# Nanobody substitutions at a surface site of the repressor YvoA

A loop glutamine, lying near a proline-flanked methionine and isoleucine, marks the site examined here on YvoA, an HTH-type transcriptional repressor from Synergistota. The binder is a 125-residue nanobody. All structures and effects on binding come from a predictive model's assessment of the interface, and none is measured.

Target sequence: MRSLDRESPVPLYYQLKEILLGMVDDGDLAPGDLVPSERDICDRFSISRMTASKAVSALVDEGVFRRERGRGTFVSYPKTTCTSSSLTGFTENIRAAGLAATTEILSFEEEEASRAIRESLQLSHRESAVFNILRLRYVDGEPFSLENVWAPKCRFPGFSRDMLEGRSLYALMRERFGMKLTHASQTIEPVLCSDFEARNLDVDSGTPVLLFRRVAYAEPMIPVEYSKCIYRGKRFKYEISFGI

Starting nanobody: DVQLVESGGGLVQAGGSLRLSCAASGFTFSKYTMYWGRQAPGKGREWVSGINPNGILKAYASSVKGRFTISRDNAKNTLYLQMNNLKPEDTALYYCAKLDTDYGSGNPNDYYFYWGQGTQVTVSS

This is the structural model for those sequences.
Amino acid sequence: MRSLDRESPVPLYYQLKEILLGMVDDGDLAPGDLVPSERDICDRFSISRMTASKAVSALVDEGVFRRERGRGTFVSYPKTTCTSSSLTGFTENIRAAGLAATTEILSFEEEEASRAIRESLQLSHRESAVFNILRLRYVDGEPFSLENVWAPKCRFPGFSRDMLEGRSLYALMRERFGMKLTHASQTIEPVLCSDFEARNLDVDSGTPVLLFRRVAYAEPMIPVEYSKCIYRGKRFKYEISFGI
Amino acid sequence: DVQLVESGGGLVQAGGSLRLSCAASGFTFSKYTMYWGRQAPGKGREWVSGINPNGILKAYASSVKGRFTISRDNAKNTLYLQMNNLKPEDTALYYCAKLDTDYGSGNPNDYYFYWGQGTQVTVSS
């Protein structure tokens, strides 16, 4: 697998892509290593500049390589793994993985819930006020996810932006609001990144991303938070383990 | 108007089983978390079980876990409680419930349920 087969029906750029990926998987190219230049690749494999460029660009698009302006192309560090087994917040999950997490509050507003939000949170027309909170999440200083949250005002007395600054929302729910978080229901779907999401996540508009929709419950199965979270696909993978 | 009508209660020997039903009307049943509660003679009402709208998340009080199973049929607007291995301490009036959001004040632990009229379960030794 470390040589090109010019008689294969598989395009040369794809074969080269798989060879380079195999070198990363085998550890011949370690995270942070400088990837051989396109010229070096052309010389080593006796291929066109266009073929080498296409293979390298594909791995950059997949997040396997990362271009650094004026310095070259480097092997990326592994994607951040998030799991389904925890009722902990973003900050706790990232810290458990040994990574630095920061968060910027883009918006913190009170509004009347739409019908969909009222139904998800089981609010009446009379008690339909919610906090709508938009946060941009960073891992090791890079944009990672964009989180949109709705929290029922009637269940969060005295909640403010200042309370949330620098803190985990789930930690606040437990520590300040006395909630025993017990369950969550979550769906995951691929979507195309909007212009707004793309600008905040530092990706191109229309980039595929994962959309997570979640309802979180406090004992005794009271809905207390609805969220939509968009994760940057090159930096994120979701891991599930279960028994049979 | 919201209506919750329980049925399926009765007298049963210890170790026996019963299946309770709750017919719901006056709201979009499939969009709401539903609950069972009970009230034993001379005691306050206690929560027994809850089930989320799609029926996948189910929760139980520790006293009934492993013996009771909550379920729902959204096409029939009906909530169920399968009660197995019944004990004398399970004797109570059993209620079906939904949240009463008009009473959802500013305290996250201060909430009300709309309760049905209940169905009696009596477990003899």

Numbering is sequential along each chain and follows no antibody scheme. Every residue cited from 119 upward is the target's, and every lower number is the nanobody's. Initially, CDR1 meets E119, Q122 and M221, CDR2 covers the strands around H183 and Y217, and framework W47 rests on P220. CDR3 reaches the Q122 loop, R155 and I222. Each trial is compared with the parent sequence, meaning the best design up to that point.

Trial 1. N109->D alters a CDR3 asparagine that only grazes target G178. The modelled interaction is essentially unchanged, and the parent sequence is kept. The aspartate finds no steady partner, which probably explains why its charge matters little.

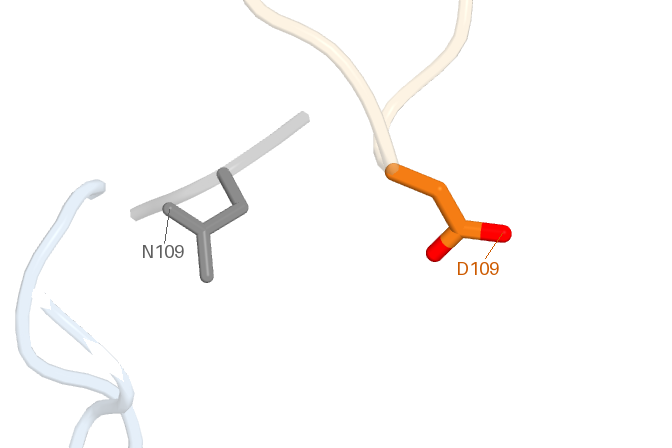
N109->D, with the old binder laid onto the new pose and the old side chain gray, the new orange; target residues, blue in close-ups, are too distant to appear. Dashes in these pictures mark polar contacts in a single prediction; the description keeps to bonds found in a majority of the models.

Trial 2. Y32->R replaces a CDR1 tyrosine lying against target Q122. The substitution is favored by the calculation and enters the parent sequence. Arginine keeps the packing and adds a hydrogen bond to Q122, as does the K31 backbone. These bonds apparently outweigh some packing lost by L57 and Y111.

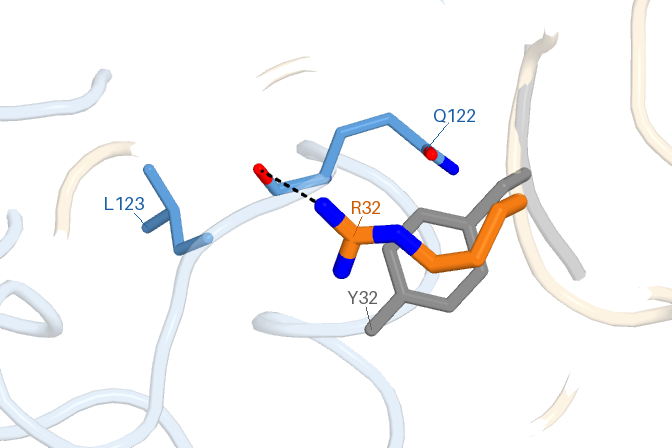
Y32->R beside target Q122 and L123.

Trial 3. G50->F in CDR2 and N109->L in CDR3 change residues in marginal contact with target M221 and F177, respectively. The modelled interaction gets much weaker, and both are discarded. F50 presses on M221, L109 skims G178, and W47 loses P220. The ring may crowd a space that suits glycine, although its effect is not isolated.

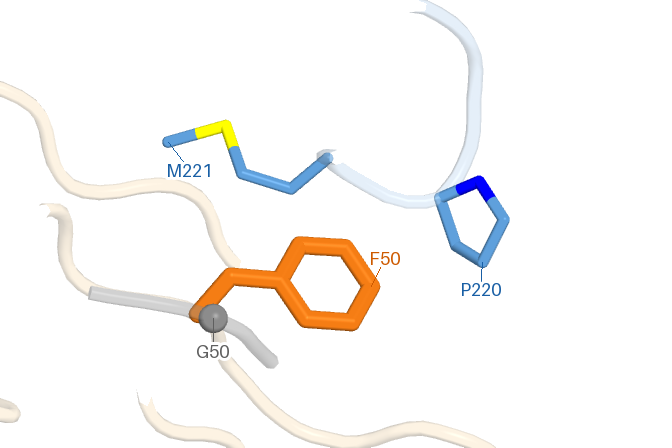
G50->F with target P220 and M221.

Trial 4. P108->G and Y111->F alter CDR3 residues resting on target P157 and I222, respectively. The calculation is about neutral, so the parent sequence stands. F111 still covers I222, while G108 only brushes C154. Neither the proline contact nor the tyrosine hydroxyl seems essential.

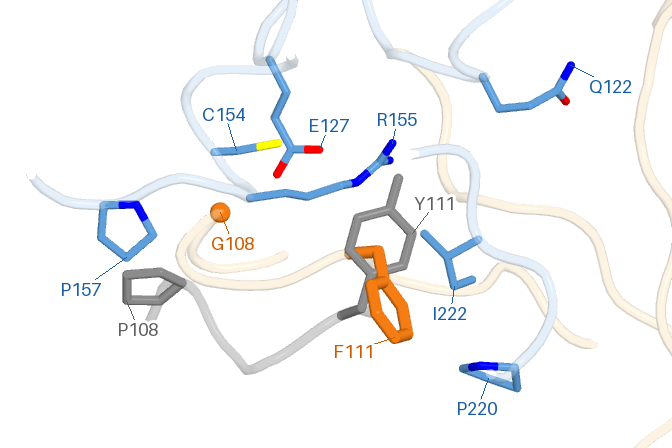
Y111->F and P108->G near target C154, R155, P157 and I222.

Trial 5. L99->P changes a CDR3 leucine seated on target Q122, I222 and P223, and S105->G changes a serine with no steady contact. The pair is disfavored by the calculation and dropped. P99 scarcely reaches Q122, G105 grazes C154, and hydrogen bonding to Q122 passes from K31 and R32 to T33. Lost nonpolar packing at 99 is a plausible cause.

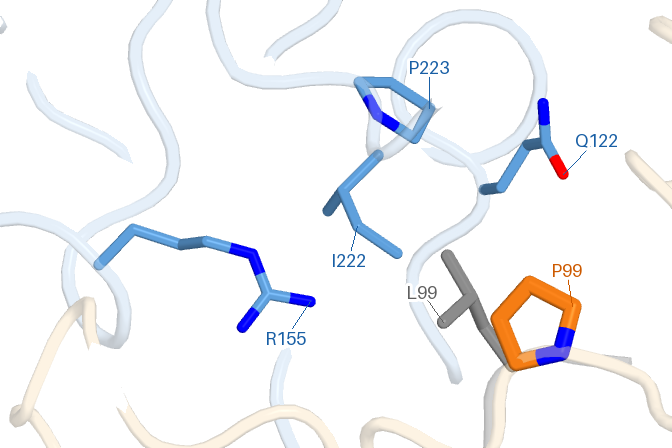
L99->P with target Q122, R155, I222 and P223.

Trial 6. R32->F replaces the arginine that lies along target Q122 and hydrogen-bonds to it. The modelled interaction gets weaker, and arginine stays. Phenylalanine preserves the packing but cannot form the bond, suggesting that the polar contact is what counts in this parent sequence.

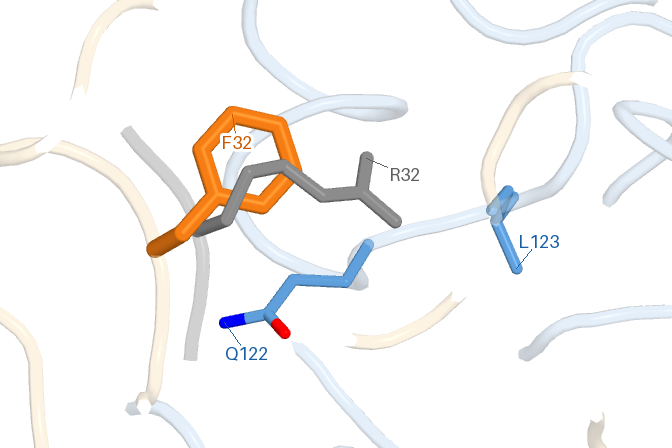
R32->F beside target Q122 and L123.

Trial 7. L99->F enlarges the side chain facing target Q122, I222 and P223. The calculation shows no real preference, and leucine is retained. The ring touches all three residues, so the patch appears to accept either large hydrophobic group. T33 again takes over from K31 and R32 in bonding to Q122, and D102 leaves R126.

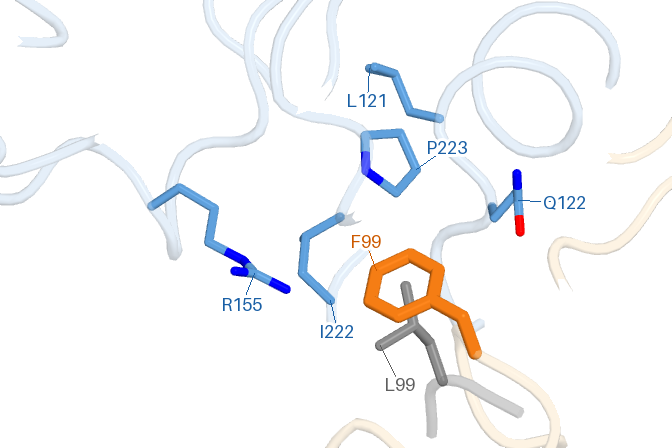
L99->F among target L121, Q122, I222 and P223.

Trial 8. R32->G and D102->G remove side chains hydrogen-bonded to target Q122 and S124, respectively; D102, in CDR3, also touches R126. The calculation disfavors the pair, which is not kept. Both glycines make only glancing contact, the pose shifts, and T101 loses its bond to S124. New CDR2 packing on Y217 and A184 apparently cannot replace the hold on this loop.

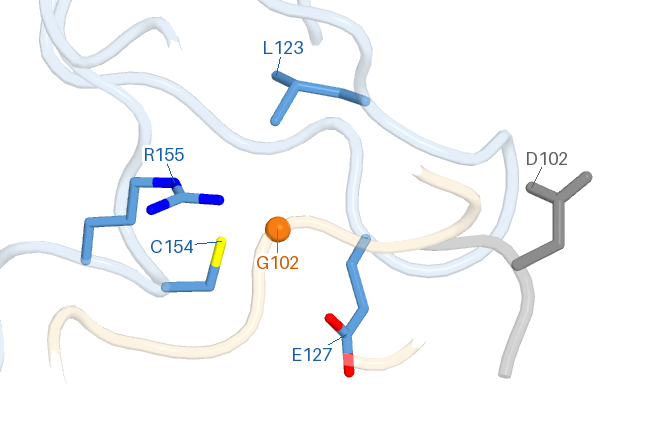
D102->G near target L123, E127, C154 and R155, with the old binder laid onto the new pose.

Trial 9. L99->V puts a shorter, beta-branched residue where leucine meets target Q122, I222 and P223. A weaker modelled interaction results, and the parent sequence stands. Valine hardly reaches I222, K31 leaves E119, and the Q122 bonds again give way to one from T33. Since that exchange is tolerated with phenylalanine, insufficient reach is the likelier cause.

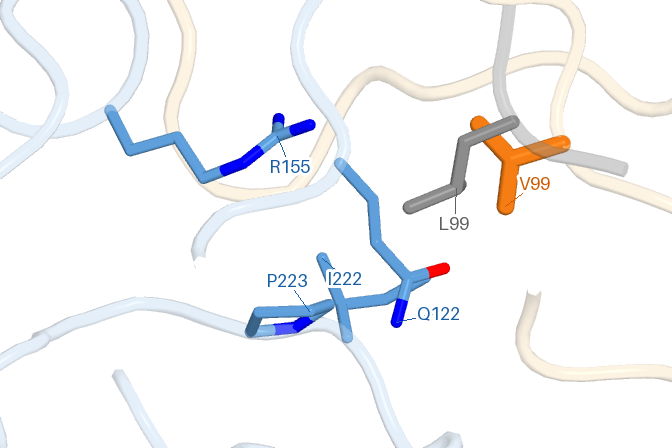
L99->V with target Q122, R155, I222 and P223.

Trial 10. Y35->V replaces a CDR1 tyrosine that lies on target M221 and bonds to its backbone, while N109->Y replaces an asparagine just touching F177. The modelled interaction gets stronger, and both join the parent sequence. V35 meets P220, which Y109 grazes. T33 now bonds to Q122 and the M221 backbone and lies against M221, while K31 and R32 lose their Q122 bonds. The smaller residue at 35 may let T33 settle in, but neither substitution is tested alone.

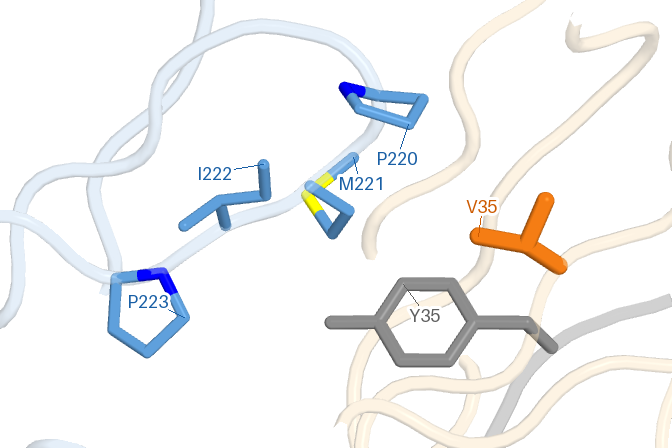
Y35->V facing target P220, M221, I222 and P223.

Trial 11. T33->N changes the CDR1 threonine bridging target Q122 and M221, and L99->F changes the leucine now on Q122 and P223. The combination is disfavored by the calculation and set aside. N33 keeps the bridging bonds and F99 adds R155 and I222, but V35 loses P220, N52 loses Y217, and T101 loses its S124 bond. Because F99 was neutral earlier, suspicion falls on the fit of asparagine.

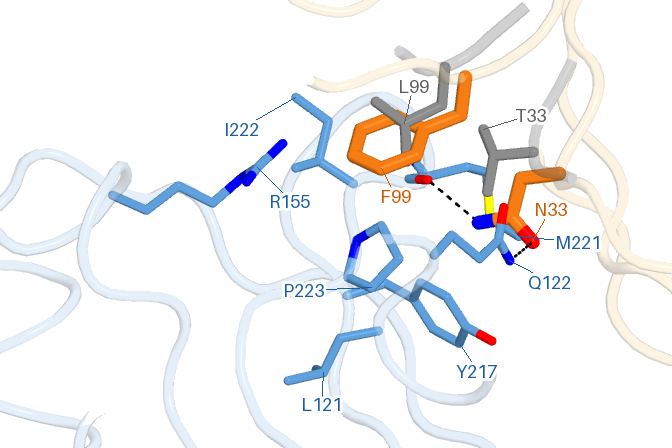
T33->N and L99->F with target Q122, R155, M221, I222 and P223.

Trial 12. V35->T alters the valine on target P220, and L99->P the leucine on Q122 and P223. The calculation strongly disfavors the pair, and neither is kept. T35 hardly touches P220, P99 meets only I222, and T33 loses its M221 bond. Despite new contacts from A59 and Y109, the nonpolar patch is probably less well covered, and proline may also distort the base of CDR3.

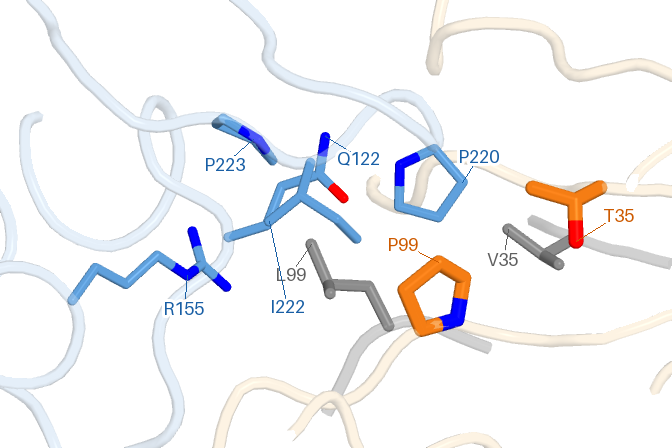
L99->P and V35->T with target Q122, P220, I222 and P223.

Trial 13. R32->F recurs, now replacing an arginine that simply lies against target Q122. The modelled interaction stays about level, and arginine remains. F32 only skims Q122, while T101 loses its S124 bond and Y112 leaves I222. The contrast with trial 6 plausibly arises because this arginine has no hydrogen bond to lose.

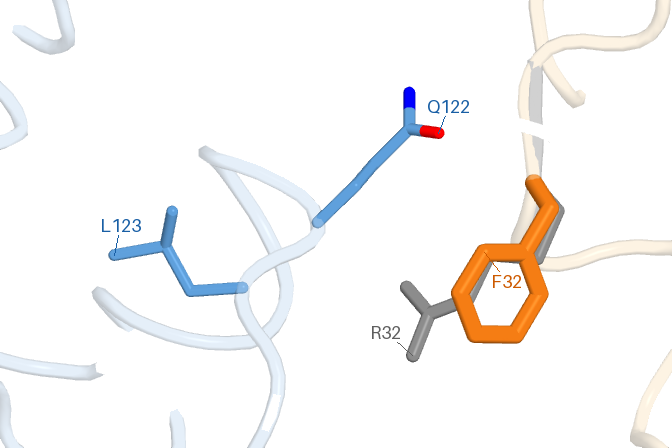
R32->F near target Q122 and L123.

Trial 14. L99->F replaces the leucine on target Q122 and P223, and T101->N replaces a CDR3 threonine that touches Q122 and L123 and bonds through its backbone to S124. The pair is favored by the calculation and carried forward. F99 adds I222. N101 hydrogen-bonds to R155 and the backbones of L121 and P223, and pairs its main chain with Q122 and S124. R32 also gains a bond to the L123 backbone. An amide, both donor and acceptor, seems suited to these exposed peptide groups, though the gain belongs to the pair.

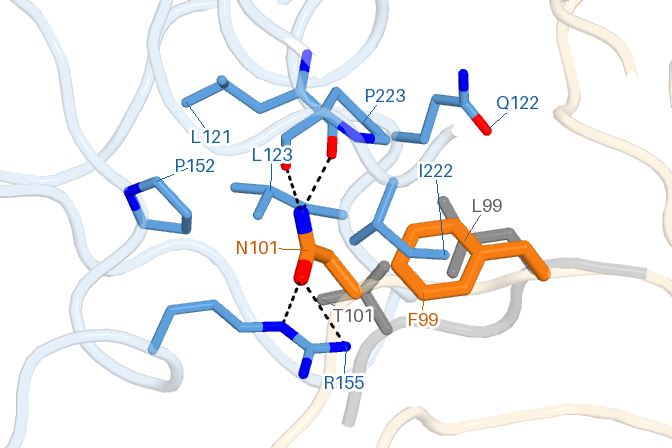
T101->N and L99->F among target L121, Q122, R155, I222 and P223.

Trial 15. L57->T changes a CDR2 leucine spanning target H183, S185, Y217 and M221, and Y103->R changes a CDR3 tyrosine on C154. The modelled interaction gets weaker, leaving the parent sequence in place. T57 retains only H183 and M221, R103 lies against E127, and R32 loses Q122 and L123. Reduced coverage of the strands may contribute, as may the missing ring.

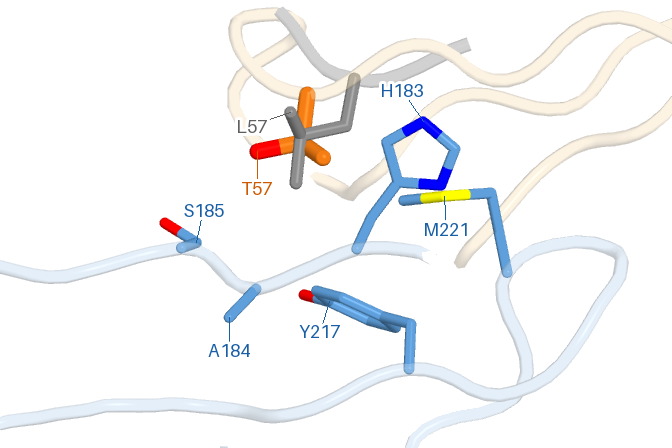
L57->T against target H183, S185, Y217 and M221.

Trial 16. R32->Y and N101->T restore starting residues in place of the arginine on target Q122 and L123 and the asparagine bonded to L121, Q122, S124, R155 and P223. The calculation is roughly indifferent, so the parent sequence is kept. Y32 rests on Q122, T101 bonds to S124, and Y112 gains C154 and R155. D102 also no longer sits close to the like-charged E127. These changes may offset the lost bonds, and N101 appears replaceable in this setting.

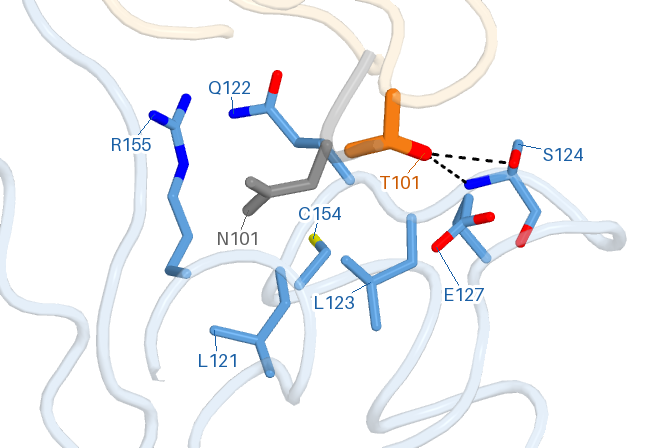
N101->T with target L123, S124, E127, C154 and R155.

Trial 17. T33->N alters the threonine bonded to target Q122 and M221, and Y103->A the tyrosine on C154. The pair is disfavored by the calculation and not adopted. N33 keeps the hydrogen bonds and A103 touches E127, but R32 loses Q122 and L123. As in trial 11, N52 leaves Y217, hinting that asparagine disturbs its neighbors. Its own contacts do not explain the decline, and the loss of Y103 may share in it.

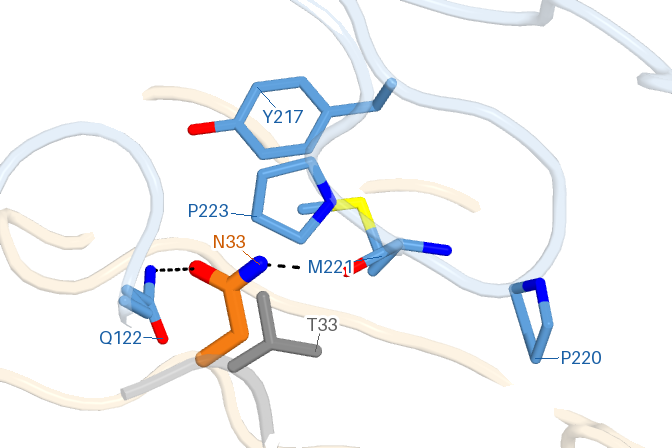
T33->N with target Q122, Y217 and M221.

The best design comes from trial 14 and carries Y32->R, Y35->V, L99->F, T101->N and N109->Y. Its modelled interaction is much stronger than that of the starting nanobody, and its interface is predicted with confidence.

Final nanobody: DVQLVESGGGLVQAGGSLRLSCAASGFTFSKRTMVWGRQAPGKGREWVSGINPNGILKAYASSVKGRFTISRDNAKNTLYLQMNNLKPEDTALYYCAKFDNDYGSGNPYDYYFYWGQGTQVTVSS

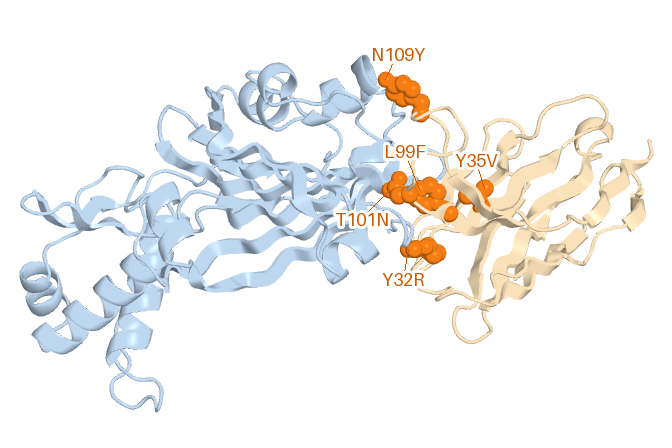
The final complex, with the target pale blue, the binder pale orange and side chains that differ from the start as orange spheres.

The predictions favor a binder that hydrogen-bonds along the target's Q122–S124 loop while covering the nonpolar P220–P223 stretch. Threonine at binder position 33 links the two, and position 99 calls for a large hydrophobic residue, leucine or phenylalanine. Arginine at 32 appears useful when it can form a hydrogen bond. Asparagine at 101 is favored together with F99, although threonine does about as well alongside Y32. V35 and Y109 are likewise favored as a pair. L57 on the strands, D102 at S124 and R126, and Y103 on C154 seem worth keeping, on evidence from paired substitutions only.

The calculation disfavors valine at 99, as well as every combination containing proline at 99 or asparagine at 33. It also disfavors reducing 32 and 102 together to glycine, and strongly disfavors phenylalanine at 50 combined with leucine at 109.